Engineer: The target is a bacterial FAD-dependent monooxygenase.

Target sequence: MSKKQLEIAIVGAGIGGLTAAAALLRVGVRVQVYEQASAFARVGAGIQQSPNAVRVLRELGLEPQLRRLAFYPMYWQNRDSKTGTLAHHYPLGPAAEERFGAPYLLLHRGDLHSAIASIVPRQLIHLNQRLVGLESVKDGVTLSFADGAHRTADALVGADGVHSFVREILFGTEKPRFTGRVAYRTTFPTGHLAALDIGDNTKWWGADRHIVVYFVKPNREEIYFVTSTPESQFEVESWSSHGDTETLRSAYEDFHPQVRAVLAACQQVHKWALVERDPVPRWGEDRIVLLGDACHAMTPYMAQGAAMAVEDAAVLSRCLEGIEPDCIPAALRRYELTRKERASRVQLTSSKNTWMRQRTDGDWVYGYDAWRVPLAVL

Starting minibinder sequence: NLEEALREWDEYGDKKNRRYLKEWKKVKEMVEDGEDLDDIDREADRFQDEPSREFARLNEKFA

Here is the predicted structure of the unmutated complex.
Amino acid sequence: MSKKQLEIAIVGAGIGGLTAAAALLRVGVRVQVYEQASAFARVGAGIQQSPNAVRVLRELGLEPQLRRLAFYPMYWQNRDSKTGTLAHHYPLGPAAEERFGAPYLLLHRGDLHSAIASIVPRQLIHLNQRLVGLESVKDGVTLSFADGAHRTADALVGADGVHSFVREILFGTEKPRFTGRVAYRTTFPTGHLAALDIGDNTKWWGADRHIVVYFVKPNREEIYFVTSTPESQFEVESWSSHGDTETLRSAYEDFHPQVRAVLAACQQVHKWALVERDPVPRWGEDRIVLLGDACHAMTPYMAQGAAMAVEDAAVLSRCLEGIEPDCIPAALRRYELTRKERASRVQLTSSKNTWMRQRTDGDWVYGYDAWRVPLAVL
Amino acid sequence: NLEEALREWDEYGDKKNRRYLKEWKKVKEMVEDGEDLDDIDREADRFQDEPSREFARLNEKFA
């Protein structure tokens, strides 16, 4: 009898969803990726790919491309916002590479996304497909899209982000908790700032706010910053909200001259509300499972949100490799059970906003190998 | 059997999540109260073995 190849639908074509597609294709699973956006926007954002994430992407064949696209920082530093006094220096570069077996890389988020997308055949990525209905059926799932299209698959991976529709269908509506803080962020050409001695990756700590500054291209060609800034009024979360650069500059007017110079050179900025969620008790049901921010959205303070989604993709592919369709529910539970404790720990650690303020053990984060960790046995 | 394995793994996961949430609530209060960073980090680290001995035990049981 011929063996049926699994077909998995993935909703969301962010970093997590596309990494899951690539990882599943690698183990002989057919995938279809559905994305509501009409195009992939390149909003100015940086992203950190720590050794734990690069180790996953290496196995997918992406490391050489990522090294060509990325800035290779020699350190992460924490400095006092006013004096610039060094509070903590964490070695990166060759030291991190030797210690963890993979590099720490800083990239433009659009470049990372495009690199991952490049290893997923374009015909498998369906834009303009907003999921509006989801139904478990015998031996599969049925998807309904806003344009009236219907699709079936053996299983569904909900990688549709912090406001996941898939999570809402499974477990009901739950609003994330507003932290009372907003993030201002953008990338722009380094330009005349190159004459300043701006560090590779620096977090500047104020009394009630901070700004992280780093480069996202080789040769320090493009600079990135992201803040955590108090905001008293409620905000609707949006990664593309317009921010006011004069409000931003005023909020950091007492910071070190280097920070003020970076903010003075910034011509546009995006603003979004920083939200958090508690670890969820379940990541799926039957033939439907969540991945990435859909099940473990976190504050950005450890720079691990995308890394956790990348790790999820690796473990999910290991759990689905070589299984029969009837084994899908157990395989998805195996994925969840293997990943939940780590993702919850990172999620909660991130929310403390204490990462790297002083000497910090990074080994449990950066040393994790999603390809080799023991899977839960059922 | 599969039902027994899922029940025990679910109990393990639920117990770990409840413990993490309880400890996180305590740590969050310490941060809001302005306590010493070393004390905050020590409290946050009190409950970690990864993967835990219980994870390994369940894997042996259901191997």

Analyst: All structures and binding outcomes here are computed predictions, and none is an experimental measurement.

Engineer: In the binder's second helix, Leu37 rests against target Arg357. What does p.Leu37Met do?

Analyst: The variant ranks about level with the starting design, which remains the reference. Met37 keeps Arg357 and also reaches target Thr354 and Gln358. Binder Glu50 loses both a salt bridge to target Arg345 and a like-charge approach to Glu341. The wider reach of methionine seems to bring no net benefit.

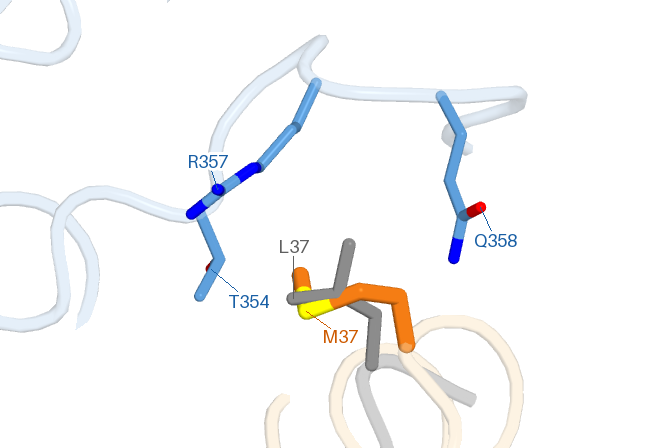
The p.Leu37Met site, with the old side chain gray, the new one orange, and target Thr354, Arg357 and Gln358 blue. Throughout, dashed lines are the polar contacts of just the one model drawn; the description keeps to bonds found in a majority of the models.

Engineer: Binder Asp10, in the first helix, forms a salt bridge with target Arg333. How does p.Asp10Pro fare?

Analyst: It ranks far lower, and the binder cannot be placed reliably. Proline removes the charge and lacks the backbone NH that a helix uses for hydrogen bonding. Either could be responsible.

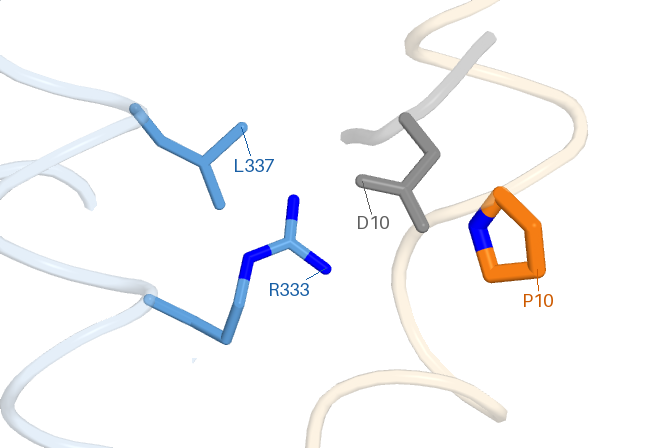
The p.Asp10Pro variant laid onto the reference pose, beside target Arg333 and Leu337.

Engineer: Further along that helix, Val27 touches target Lys352. What about p.Val27Trp?

Analyst: The modelled interaction is essentially unchanged, so valine stays. Trp27 still meets only Lys352. Binder Trp24 gains contact with target Glu276 and binder Phe55 with target Thr338, while binder Glu50 loses its charged contacts. The large ring apparently finds little extra surface to cover.

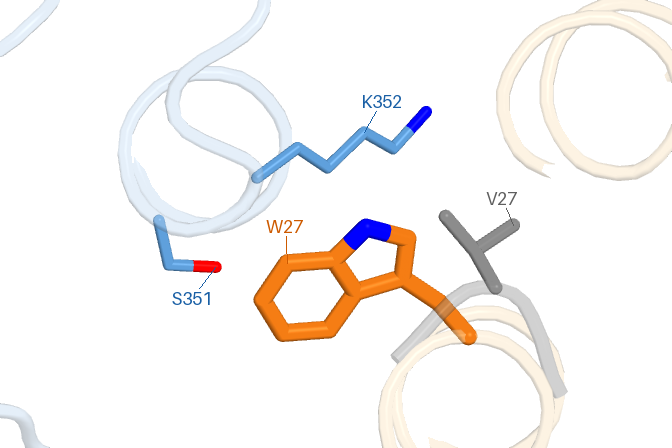
A close view of p.Val27Trp with target Ser351 and Lys352.

Engineer: Asp41, in the binder's second helix, only grazes target Thr354 and Gln358. What happens with p.Asp41Leu?

Analyst: The calculation strongly disfavors it and gives no dependable bound arrangement. Such faint contacts don't explain so large a drop, though this polar neighborhood may suit a carboxylate better than a hydrophobic group.

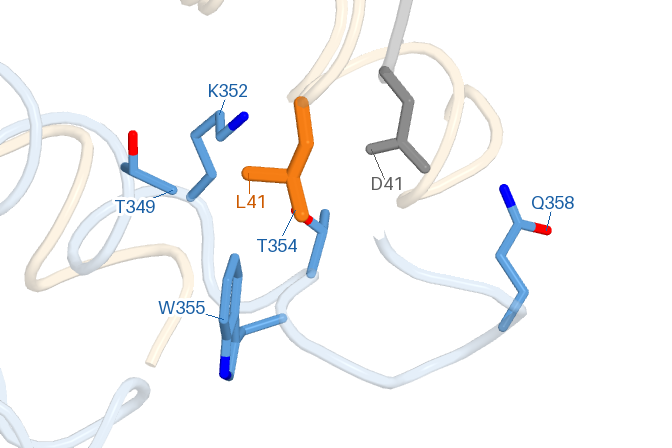
The p.Asp41Leu variant superimposed on the reference pose, near target Lys352, Thr354, Trp355 and Gln358.

Engineer: Binder Lys28, in the first helix, has marginal contact with target Glu276. And p.Lys28Leu?

Analyst: That variant ranks far lower, with its position on the target uncertain. Losing an attraction between lysine and glutamate could matter, since charges act beyond touching distance, but the contacts alone don't account for the result.

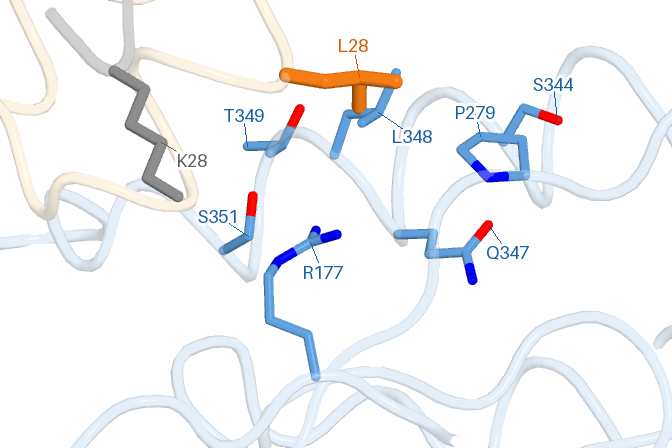
The p.Lys28Leu variant placed on the reference pose, with target residues including Arg177, Pro279, Gln347 and Ser351.

Engineer: Lys16, also in the first helix, lies against target Glu341 and forms a salt bridge with it. What comes of p.Lys16Phe?

Analyst: The modelled interaction gets much stronger, and this variant becomes the reference. Phe16 lies across target Lys340, Glu341 and Ser344. New hydrogen bonds join binder Ser52 to target Glu341 and binder Tyr20 to target Gln347. Binder Glu50 loses its charged contacts, and binder Phe55 leaves target Pro374. The ring probably covers the carbon portions of the charged side chains, while Glu341 finds another polar partner.

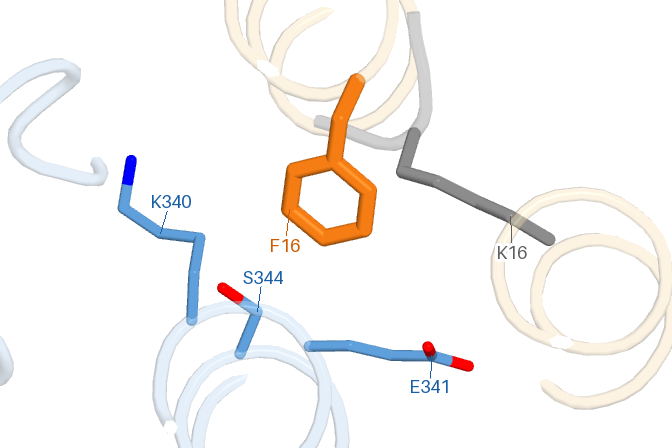
The p.Lys16Phe site with target Lys340, Glu341 and Ser344.

Engineer: In this reference, Trp24 in the binder's first helix hydrogen-bonds to target Asp278 and touches Pro279, Gln347, Leu348 and Ser351. How does p.Trp24Tyr compare?

Analyst: It ranks about the same and isn't kept. Tyr24 covers the same patch without the Asp278 bond. Binder Leu21 gains target Pro279, and binder Val27 loses target Lys352. Aromatic coverage seems to matter more here than that hydrogen bond.

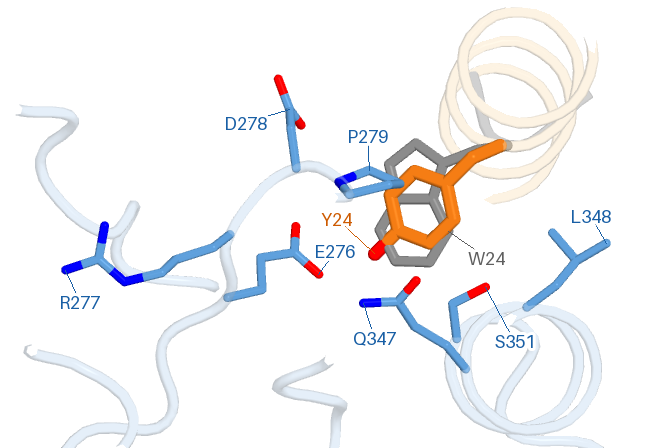
A close view of p.Trp24Tyr, including target Asp278, Pro279, Gln347, Leu348 and Ser351.

Engineer: Binder Asp41 now has a salt bridge to target Lys352 and a hydrogen bond to Thr354. What does p.Asp41Tyr give?

Analyst: A weaker modelled interaction, so aspartate stays. Tyr41 leans on Lys352 but makes neither polar link, although binder Asp45 gains a salt bridge to target Arg345. Together with the leucine result, this suggests that the position prefers a small acidic side chain to a larger neutral one.

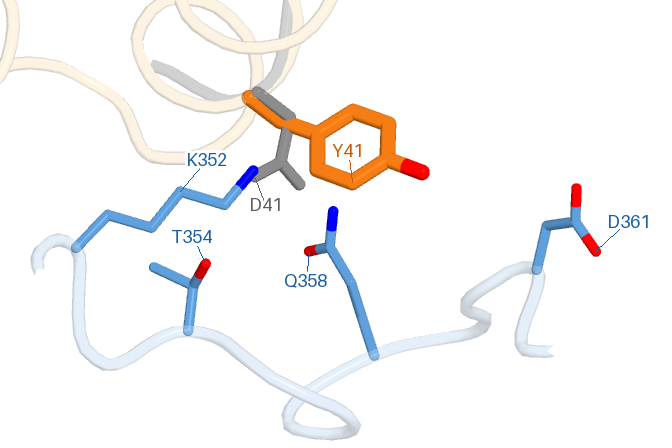
The p.Asp41Tyr site with target Lys352, Thr354, Gln358 and Asp361.

Engineer: Trp9, in the binder's first helix, sits against target Leu337, Ala376 and Leu378 and hydrogen-bonds to the backbone of Val377. Where does p.Trp9Ile rank?

Analyst: Far lower, and the prediction yields no trustworthy placement. Isoleucine is hydrophobic too, but it probably cannot span the same surface, and it has no side-chain NH to offer the target backbone.

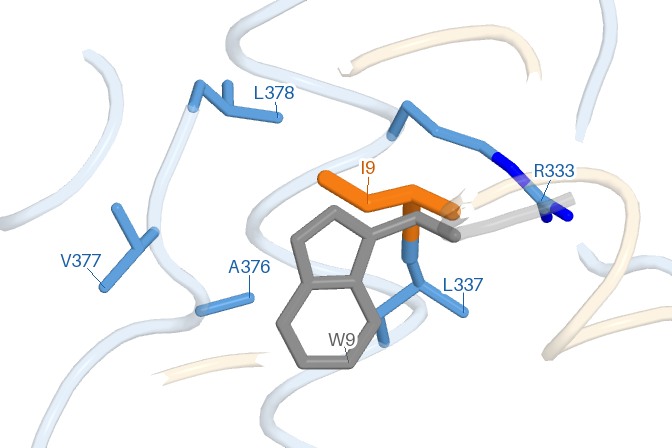
The p.Trp9Ile site with target Arg333, Leu337, Ala376, Val377 and Leu378.

Engineer: A helical turn away, binder Gly13 has no consistent contact with the target. What is the effect of p.Gly13Asp?

Analyst: The calculation favors it, and it joins Phe16 in the reference. Asp13 touches target Arg333 and Leu337 and forms salt bridges with Arg333 and Lys340. Those attractions likely outweigh the like charge of nearby target Glu336. Replacing flexible glycine may also steady the helix.

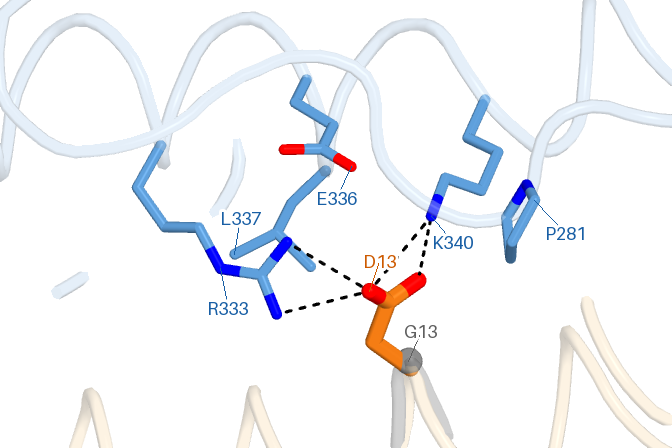
A close view of p.Gly13Asp with target Pro281, Arg333, Glu336, Leu337 and Lys340.

Engineer: In the binder's second helix, Gln48 rests on target Arg345. How about p.Gln48Phe?

Analyst: It ranks higher and is carried forward with Phe16 and Asp13. Phe48 keeps Arg345 and extends over target Glu341, Ser344 and Leu348. Binder Leu21 gains target Asp278, binder Val31 gains target Lys352, and binder Asp45 pairs with Arg345, while Glu341 loses contact with binder Pro51 and the Ser52 backbone. The likely benefit is that a broad, flat ring covers more of this target helix.

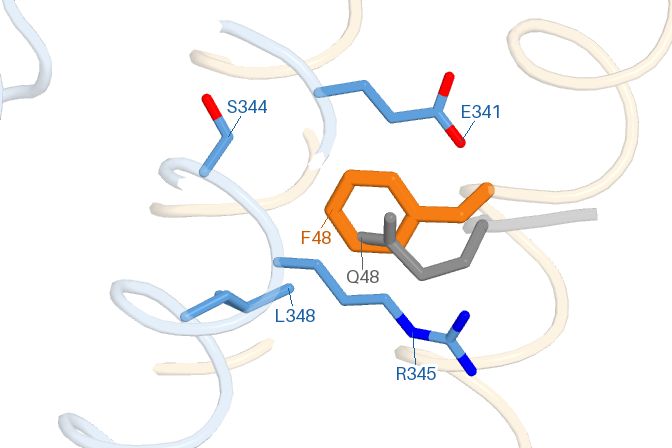
The p.Gln48Phe site with target Glu341, Ser344, Arg345 and Leu348.

Engineer: Binder Trp24 still touches target Pro279, Gln347, Leu348 and Ser351, now without the Asp278 bond. What does p.Trp24Tyr do in this setting?

Analyst: The ranking hardly moves, and tryptophan stays. Tyr24 meets the same residues, and binder Tyr20 adds a hydrogen bond to the backbone of target Leu348. Either ring appears adequate in both settings.

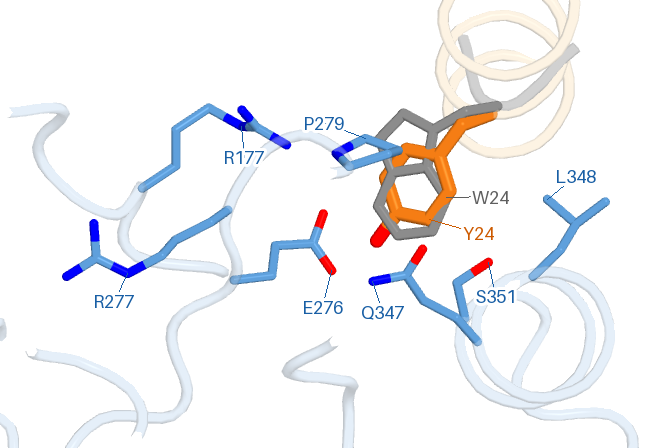
The p.Trp24Tyr site with target residues including Pro279, Gln347, Leu348 and Ser351.

Engineer: Binder Val27 now contacts target Leu348 as well as Lys352. What follows from p.Val27Ala?

Analyst: The calculation has no clear preference, so the reference holds. Ala27 just brushes Leu348, binder Ala44 loses that same residue, and binder Leu37 gains target Arg357. Since neither enlarging nor shrinking it matters much, the side chain at position 27 probably contributes little.

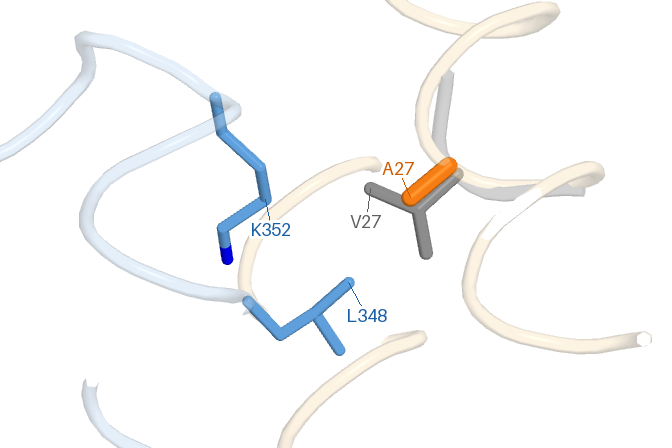
A close view of p.Val27Ala with target Leu348 and Lys352.

Engineer: Binder Trp9 retains its contacts with target Leu337, Ala376 and Leu378, and its bond to the Val377 backbone. How does p.Trp9Leu turn out?

Analyst: The modelled interaction gets weaker, and the mutation is dropped. Leu9 reaches Leu337 and Leu378 but gives up Ala376 and the hydrogen bond. Among other shifts, binder Ala5 loses target Leu378 and binder Val31 loses target Lys352. As with isoleucine, hydrophobicity alone seems unable to replace tryptophan's breadth and ring NH.

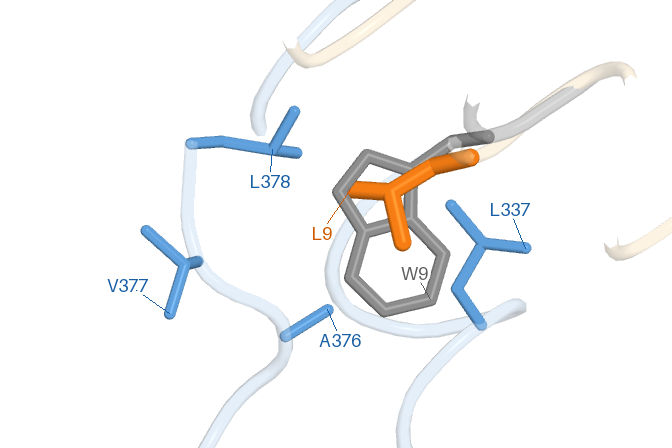
The p.Trp9Leu site with target Leu337, Ala376, Val377 and Leu378.

Engineer: Asn17, in the binder's first helix, touches target Pro281 and hydrogen-bonds to its backbone and to target Lys340. What about p.Asn17Asp?

Analyst: It ranks alongside the reference and isn't adopted. Asp17 stays against Pro281 and forms a salt bridge with Lys340, but loses the backbone bond. Gaining a charge pair may roughly offset losing the amide donor.

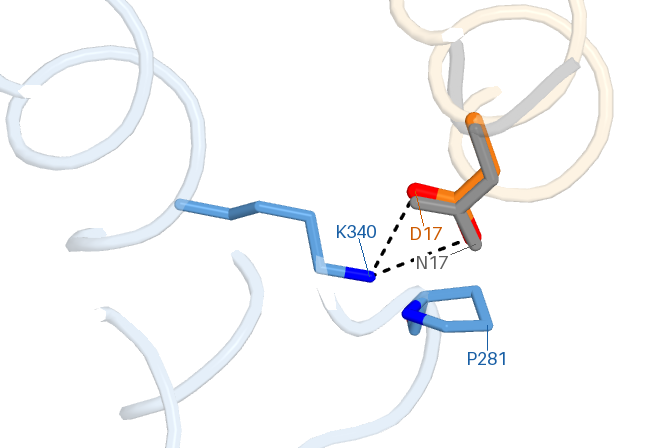
A close view of p.Asn17Asp with target Pro281 and Lys340.

Engineer: Phe62, in the binder's second helix, lies on target Val377. What does p.Phe62Tyr change?

Analyst: The modelled interaction holds steady, and phenylalanine stays. Tyr62 makes the same contact, and its hydroxyl appears to find no partner on the target.

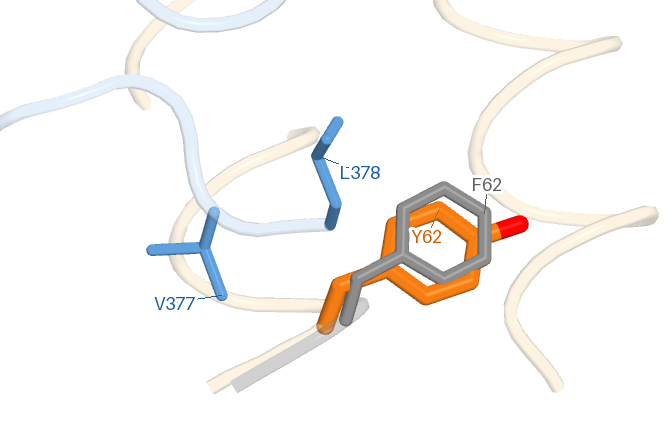
The p.Phe62Tyr site with target Val377 and Leu378.

Engineer: Which design comes out best overall?

Analyst: The one carrying p.Gly13Asp+p.Lys16Phe+p.Gln48Phe. It ranks far higher than the start, and its interface is predicted with confidence.

Its sequence: NLEEALREWDEYDDKFNRRYLKEWKKVKEMVEDGEDLDDIDREADRFFDEPSREFARLNEKFA

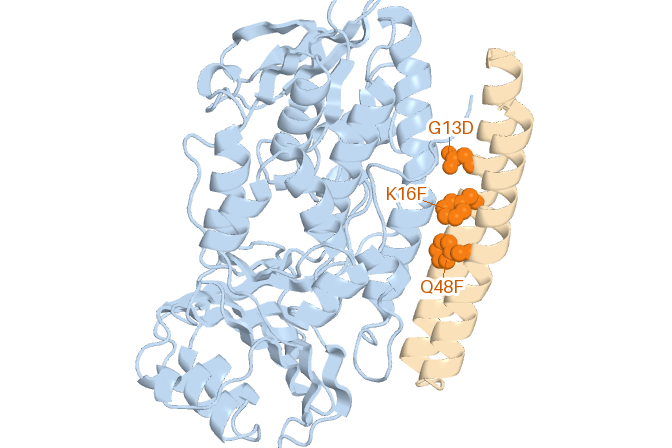
The whole final complex, with the target pale blue, the binder pale orange, and side chains that differ from the start as orange spheres.

Engineer: So what does this target want from a binder?

Analyst: The predictions favor aromatic rings at binder positions 16 and 48, lying along the target helix from Lys340 to Leu348 despite its many charges. Phenylalanine at 16 gives the largest gain. They also favor tryptophan at 9, which spans target Leu337 and the loop around Val377 while bonding to the loop's backbone. Binder Tyr20, Phe55 and Asn59 add further contacts, though no variant tests them.

Around those rings, the calculation prefers matched charges: binder Asp13 between target Arg333 and Lys340, and binder Asp41 beside target Lys352. Binder Asp10 near target Arg333 and binder Lys28 near target Glu276 also look worth keeping, although each is judged on a single replacement.

There is latitude elsewhere in the binder. Position 24 accepts tryptophan or tyrosine, 62 phenylalanine or tyrosine, 17 asparagine or aspartate, 37 leucine or methionine, and 27 a small or large nonpolar residue. The predictions argue against proline at 10, leucine or isoleucine at 9, leucine at 28, and leucine or tyrosine at 41, even where the original charged residue seems hardly to reach the target.